The target was Dps, a non-specific DNA-binding protein from bacteria.

Target sequence: MTTKNLIGLDKVASEAISVELNKLLANYQVLYMNTRGYHWNIKGEQFFELHVKFEEIYTDLQTKVDELAERILTVGHTPDHSFSRYLEQSEIKEHIQAYRGKECVSGLVEGFSILVKHQRSILEMAGESNDEGTAALMGDYIREQEKLLWMLNAYLH

Starting nanobody, numbered sequentially like the target: EVQLVESGGGLVQPGGSLRLSCAASGYTVSSLIMGWYRQAPGKGREFVAAIFRSGSTYYADSVKGRFTISRDNSKNTVYLQMNSLRAEDTAVYYCAAFDSRESNTTYWGQGTQVTVSS

Folding the sequences together gives this model.
């Protein structure tokens, strides 16, 4: 039995990592849809700024969804590709009927906090198993999203 | 050289429980990434659970909530507690160890049969 996958990573570790990447993918998909909802439905004070900002955020999430799915494929596994699986696996919950800026931005802070925490866990797994590619991907997302969290929190306070 | 010996398999009724053990020699289990895999007749080997050096645990969706991997460093042994067993859990269960720090090699046990049948 071969112990390494196509890219030379241990199969025991990479299978565990792929399970966690699929859970992360599910969280991204739910947050992506929530953020599109915020973009569509935002009303009231600072509408123009928030409308544009929410679009920027979900567009970035959409790009990262593809990157995550392709990383799962690269380490030799299949990305989940059904809405029911995403809802089952996601810690982030659907957030409906959010119409006001503070409500929407609070939802984003909660969502990105969950992502950053999960990505730190995956980064640790990747480091333990010599999966520098996954670790680098997680590190990039963490850095970007920590900055975003600071900005979102500045809006709320 | 790491040697892994599984035990604890057997015949059990649906809804029952078993605890598998994997005794390691040659290395300390806490210095390895340890896992359980299973292979049903006519199928490939599939991931069940893993415990990383940090103690963090990970599970396949099909077993999450029913199976628990744990490690006892004093006995140099890794366990798989299997509860609420189903016919679909019938397989040969293999212990695996990955030494990412020295040999970069995966070691496998001989396997232990678990049969879930009414």

All structures, and every gain or loss in binding, were computed rather than measured.

## Mutant 1: F52Y + Y58F

Given F52Y + Y58F, the binder was predicted to bind far worse. In CDR2, F52 had rested against the target's A13, A16, M125 and E128, and Y58 against its E20 and M125. One ring gained a hydroxyl and the other lost one. The mutant could not be placed reliably, and neither swap could be blamed alone.

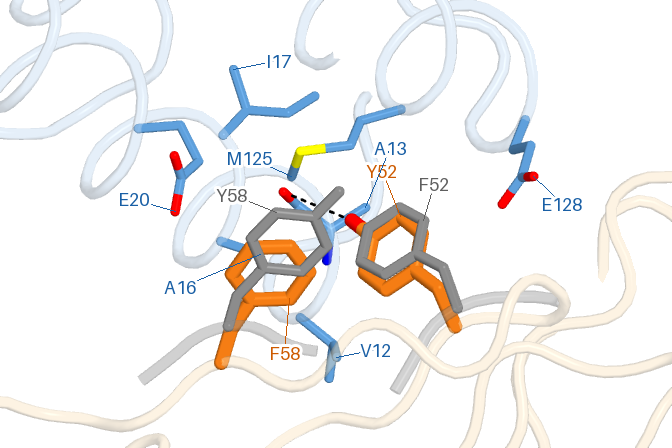
F52Y + Y58F near the target's A13, A16, E20 and M125, with old side chains gray, new ones orange and target residues blue. Dashes in these pictures mark polar contacts in a single prediction; the discussion ignores those that don't recur across predictions.

## Mutant 2: Y58M

The Y58M variant showed greatly reduced predicted binding. Its position on the target became uncertain, suggesting that a flexible methionine could not replace the broad tyrosine ring against the target's E20 and M125.

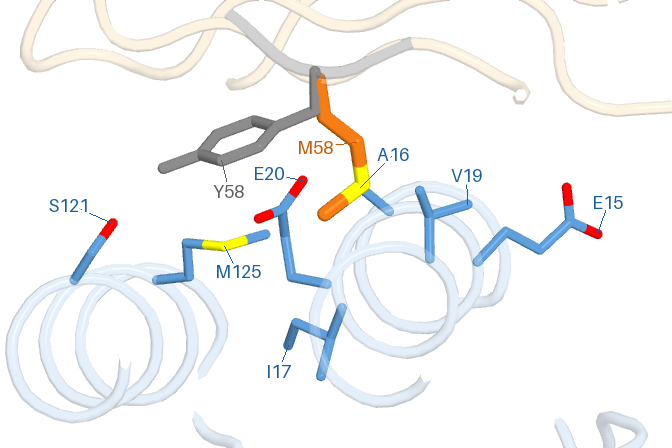
Y58M, overlaid on the earlier pose, near the target's E20 and M125.

## Mutant 3: R53Q + S54I

R53Q + S54I seemed to hurt modelled binding badly. Both CDR2 residues had hydrogen-bonded to the target's E128. Glutamine is shorter than arginine and uncharged, and isoleucine has no hydroxyl, so either might explain why no dependable complex emerged.

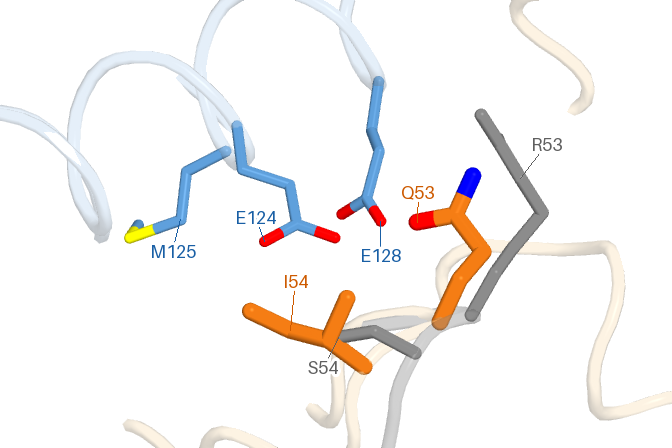
R53Q + S54I near the target's E124, M125 and E128.

## Mutant 4: Y59I

With Y59I, the binder was expected to bind worse. Y59, in CDR2, had only grazed the target's V19, yet the mutant's placement became doubtful. So faint a contact did not explain the loss.

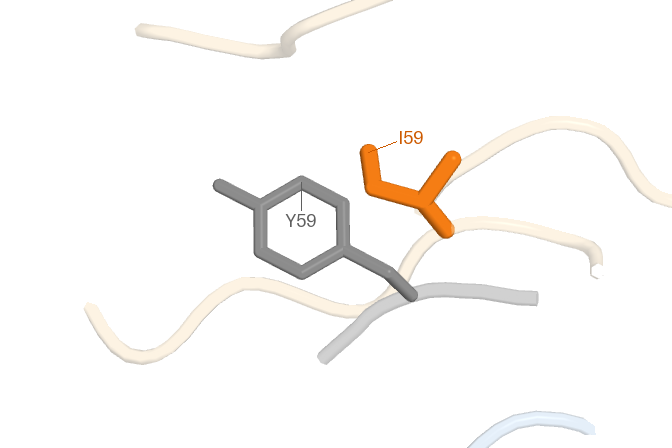
Y59I, with no target residue near enough to draw.

## Mutant 5: S54H + F98Y

The S54H + F98Y variant showed improved predicted binding and became the working design. H54 still hydrogen-bonded to the target's E128, added a bond from its own backbone to that residue, and leaned against E124 and E128. In CDR3, Y98 preserved the phenylalanine's contacts with the target's D10, A13 and S129 and gained a hydrogen bond to N130. Each swap extended an existing interaction, though their shares of the gain could not be separated.

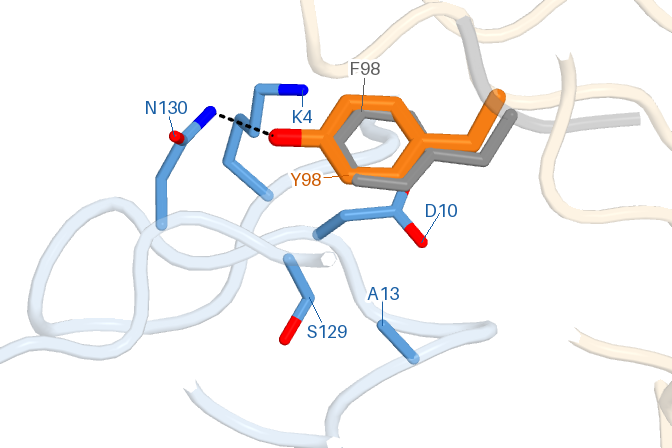
F98Y among the target's D10, A13, S129 and N130.

## Mutant 6: R53K

R53K appeared to weaken computed binding severely. R53 had lain along the target's E128, hydrogen-bonding to it through both backbone and side chain. Lysine kept the positive charge but gave no trustworthy pose, suggesting that arginine's reach and bonding geometry counted beyond its charge.

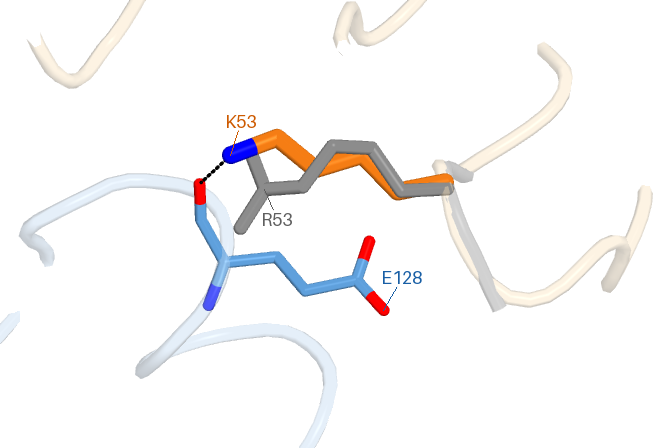
R53K beside the target's E128.

## Mutant 7: T106R

A binder carrying T106R was predicted to bind much worse. T106, in CDR3, had touched the target's T3 and hydrogen-bonded to D10. Although arginine can pair with aspartate, the mutant found no reliable fit, perhaps because the long side chain crowded a site suited to a small hydroxyl.

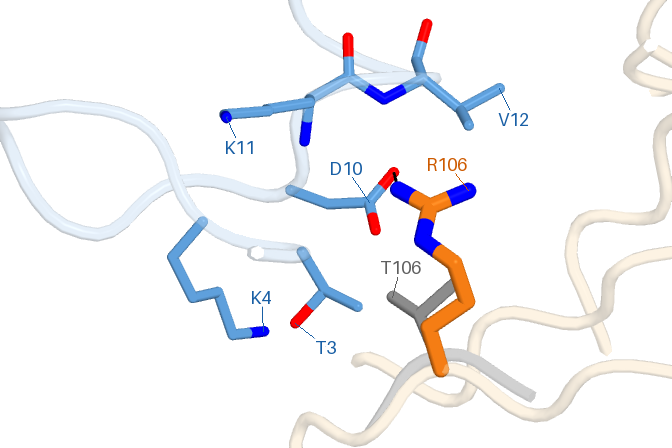
T106R near the target's T3, K4 and D10.

## Mutant 8: D99E + R101L

The D99E + R101L variant bound better in the model, and both swaps joined the working design. Neither CDR3 position made a lasting contact with the target before or after, so contacts did not account for the gain. An effect on the loop's shape or charge was possible.

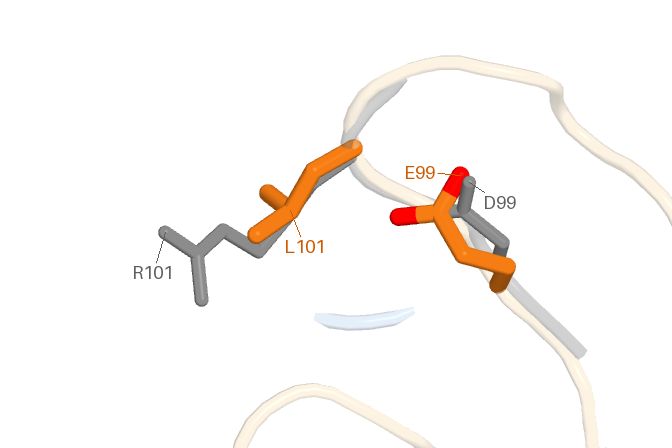
D99E + R101L, with no target residue within drawing range.

## Mutant 9: I33K

I33K looked very damaging to predicted binding. I33, in CDR1, had nestled against the target's E128 and S129. Lysine might have paired with the glutamate, but the binding arrangement became uncertain, implying that compact, nonpolar contact served better here.

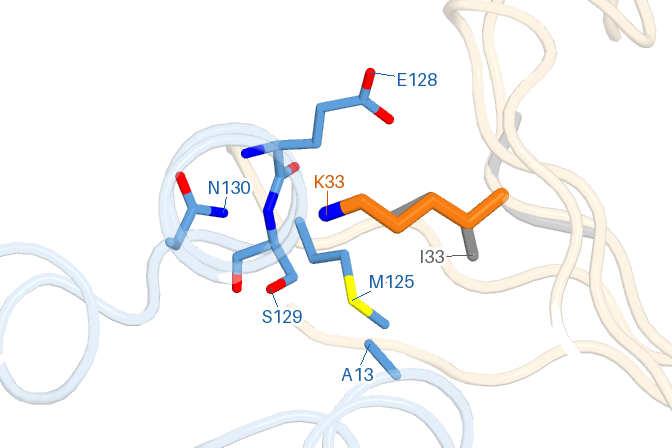
I33K, superimposed on the earlier pose, near the target's E128 and S129.

## Mutant 10: H54Y + N104E

Given H54Y + N104E, the binder was expected to bind far worse. H54 had touched the target's E124 and bonded to E128, while N104, in CDR3, had bonded to the target's K4 through its backbone. No convincing complex formed. The larger ring or the added negative charge could have been responsible.

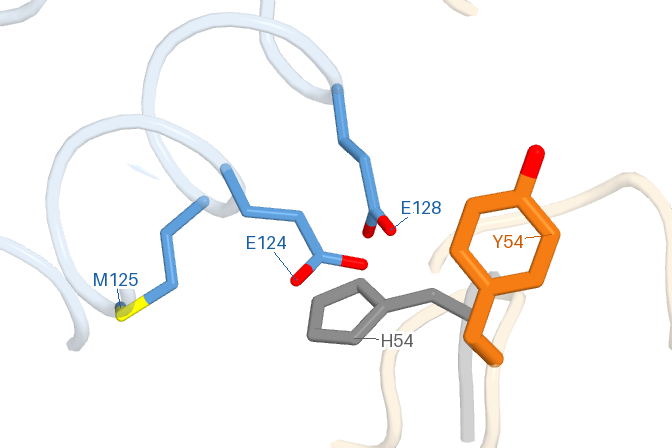
H54Y near the target's E124, M125 and E128.

## Mutant 11: T106S

The T106S variant showed stronger predicted binding and became the working design. Serine kept both the contact with the target's T3 and the hydrogen bond to D10. Elsewhere, the binder's Y37 gained contact with the target's E15, its D61 with Q89, and its Y98 with V12. Shedding a methyl while keeping the hydroxyl may have let the surfaces settle closer.

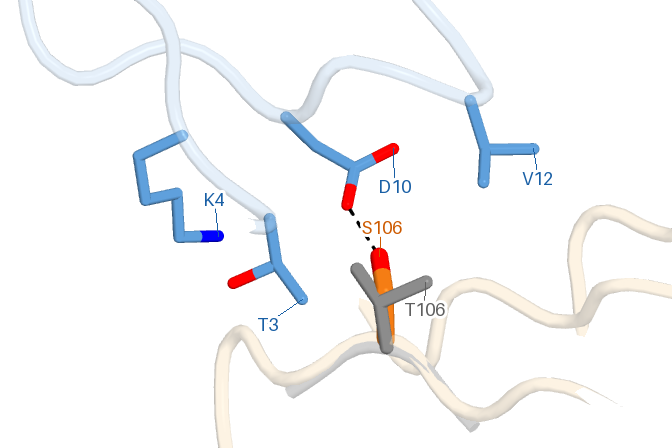
T106S near the target's T3, D10 and V12.

## Mutant 12: A96G + Y98N

A96G + Y98N seemed to cost much of the modelled binding. Both CDR3 residues had touched the target's V12, and Y98 had also covered D10, A13 and S129 and bonded to N130. The smaller replacements gave no secure placement, plausibly because they stripped nonpolar surface from this patch, though neither was tested alone.

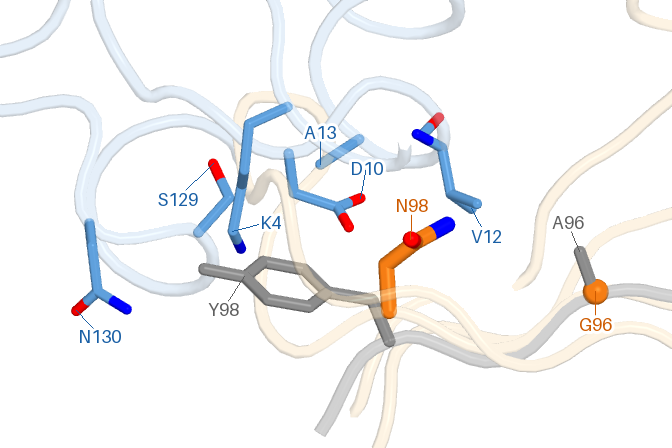
A96G + Y98N, overlaid on the earlier pose, near the target's V12, A13 and N130.

## Mutant 13: N104L

With N104L, the binder was predicted to bind far more weakly. In the working design, N104 hydrogen-bonded to the target's K4 through its side chain as well as its backbone. Leucine is similar in size but lacks the amide, and the unresolved pose suggested that this polar group mattered.

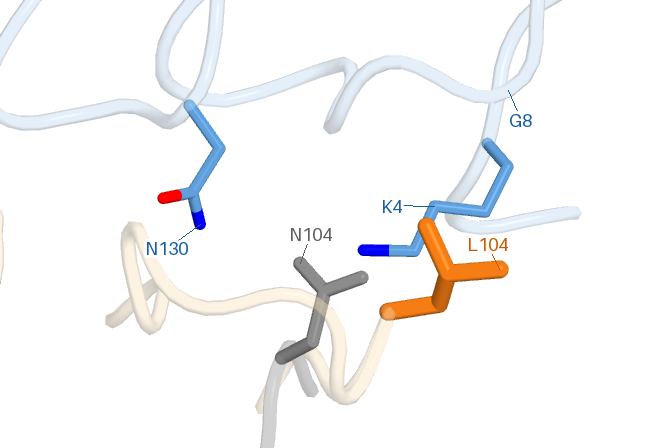
N104L, set onto the earlier pose, near the target's K4 and N130.

## Mutant 14: R53Y

The R53Y variant showed sharply reduced computed binding. Y53 still touched the target's E128 and bonded to it from the backbone, but arginine's side-chain bond to the E128 backbone was gone. The binder's H54 also lost its backbone bond to E128, and its Y98 lost contact with the target's V12, so the disturbance apparently spread beyond the swap.

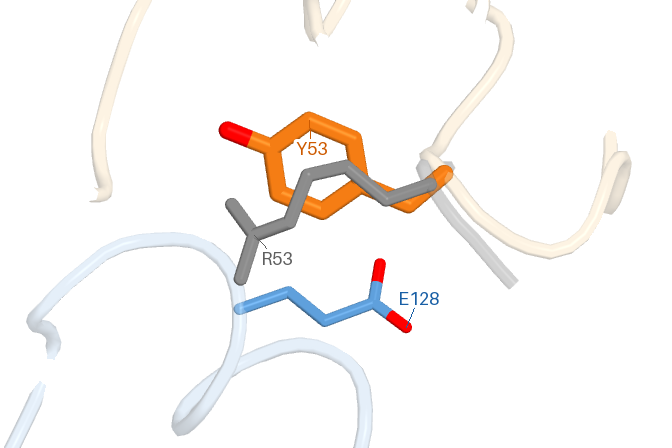
R53Y beside the target's E128.

## Mutant 15: I33H

I33H appeared to harm predicted binding greatly. A flat, polar ring replaced the branched hydrocarbon against the target's E128 and S129, and no firm pose resulted. As with lysine, the site seemed to prefer isoleucine's shape and nonpolar surface.

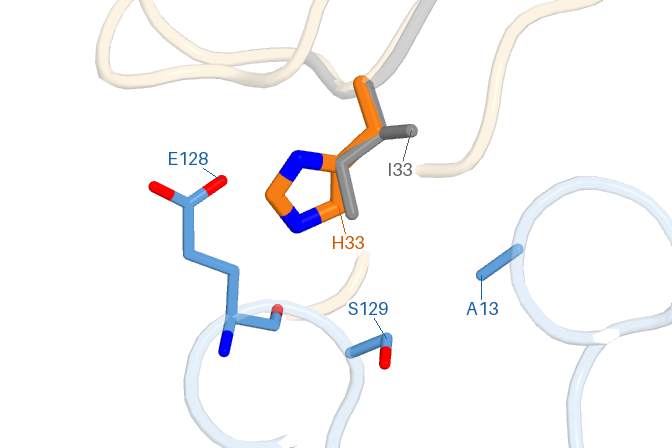
I33H, superimposed on the earlier pose, near the target's A13, E128 and S129.

## Mutant 16: A50H

A binder given A50H was expected to bind much worse. A50, in CDR2, had just brushed the target's A16. The histidine mutant could not be positioned with confidence, perhaps because a gap that admitted a methyl had no room for a ring.

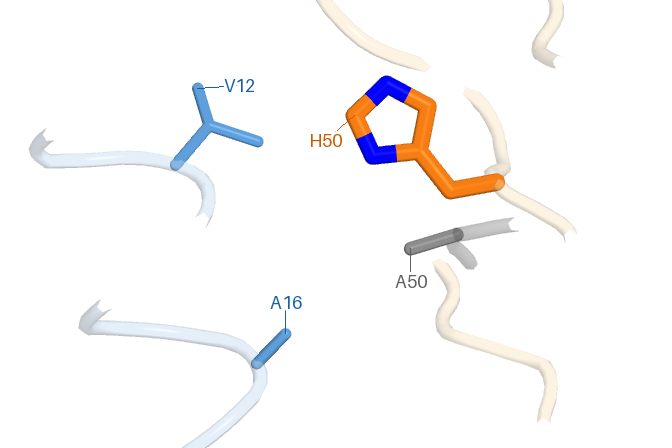
A50H near the target's V12 and A16.

## Mutant 17: R53V

The R53V variant showed reduced predicted binding. Like tyrosine, valine retained the contact and its own backbone bond with the target's E128, but could not make the side-chain bond. The binder's I33 lost contact with the target's S129, and a new bond from its N104 to the target's N130 apparently did not compensate.

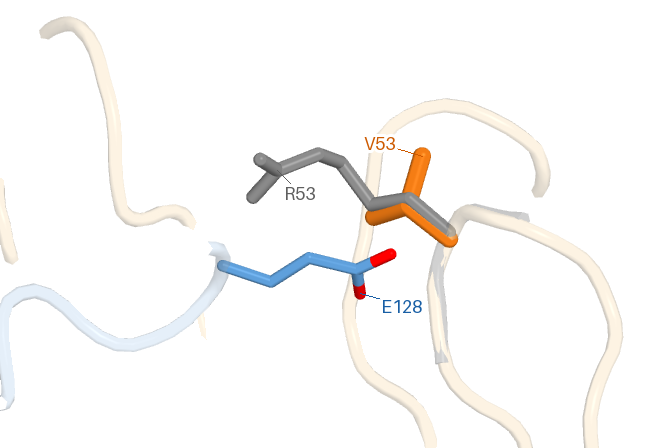
R53V beside the target's E128.

## What the predictions favored

The best design was mutant 11, carrying S54H + F98Y + D99E + R101L + T106S. It was predicted to bind far better than the starting nanobody, with a confidently modelled interface.

Final sequence: EVQLVESGGGLVQPGGSLRLSCAASGYTVSSLIMGWYRQAPGKGREFVAAIFRHGSTYYADSVKGRFTISRDNSKNTVYLQMNSLRAEDTAVYYCAAYESLESNTSYWGQGTQVTVSS

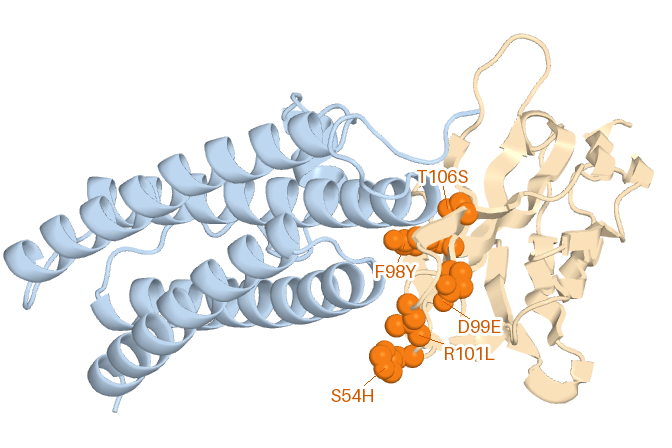
The final complex, with the target pale blue, the binder pale orange and side chains differing from the start as orange spheres.

Around the target's E128, the predictions favored arginine at binder position 53, which no replacement matched, and nonpolar isoleucine at 33. H54 and Y98 were favored as a pair, adding hydrogen bonds to the target's E128 and N130. Near the target's T3, K4 and D10, the binder did best with an amide at 104 and a small hydroxyl at 106. E99 and L101 helped together without steady contact.

The binder's F52 and Y58 supplied aromatic cover for the target's helices, with small A50 and A96 nearby, and Y59 was better retained. Framework residues, never varied, also carried the interface: Y37, R45, F47 and W108 lay over the target's M1, V12, E15, A16 and V19, and D61 formed a salt bridge with its R85.

The predictions argued against bulk at binder positions 50 and 106, lysine or histidine at 33, loss of the ring at 58 or the amide at 104, and trading a fitted side chain for a positive charge merely because an acidic target residue lay close by.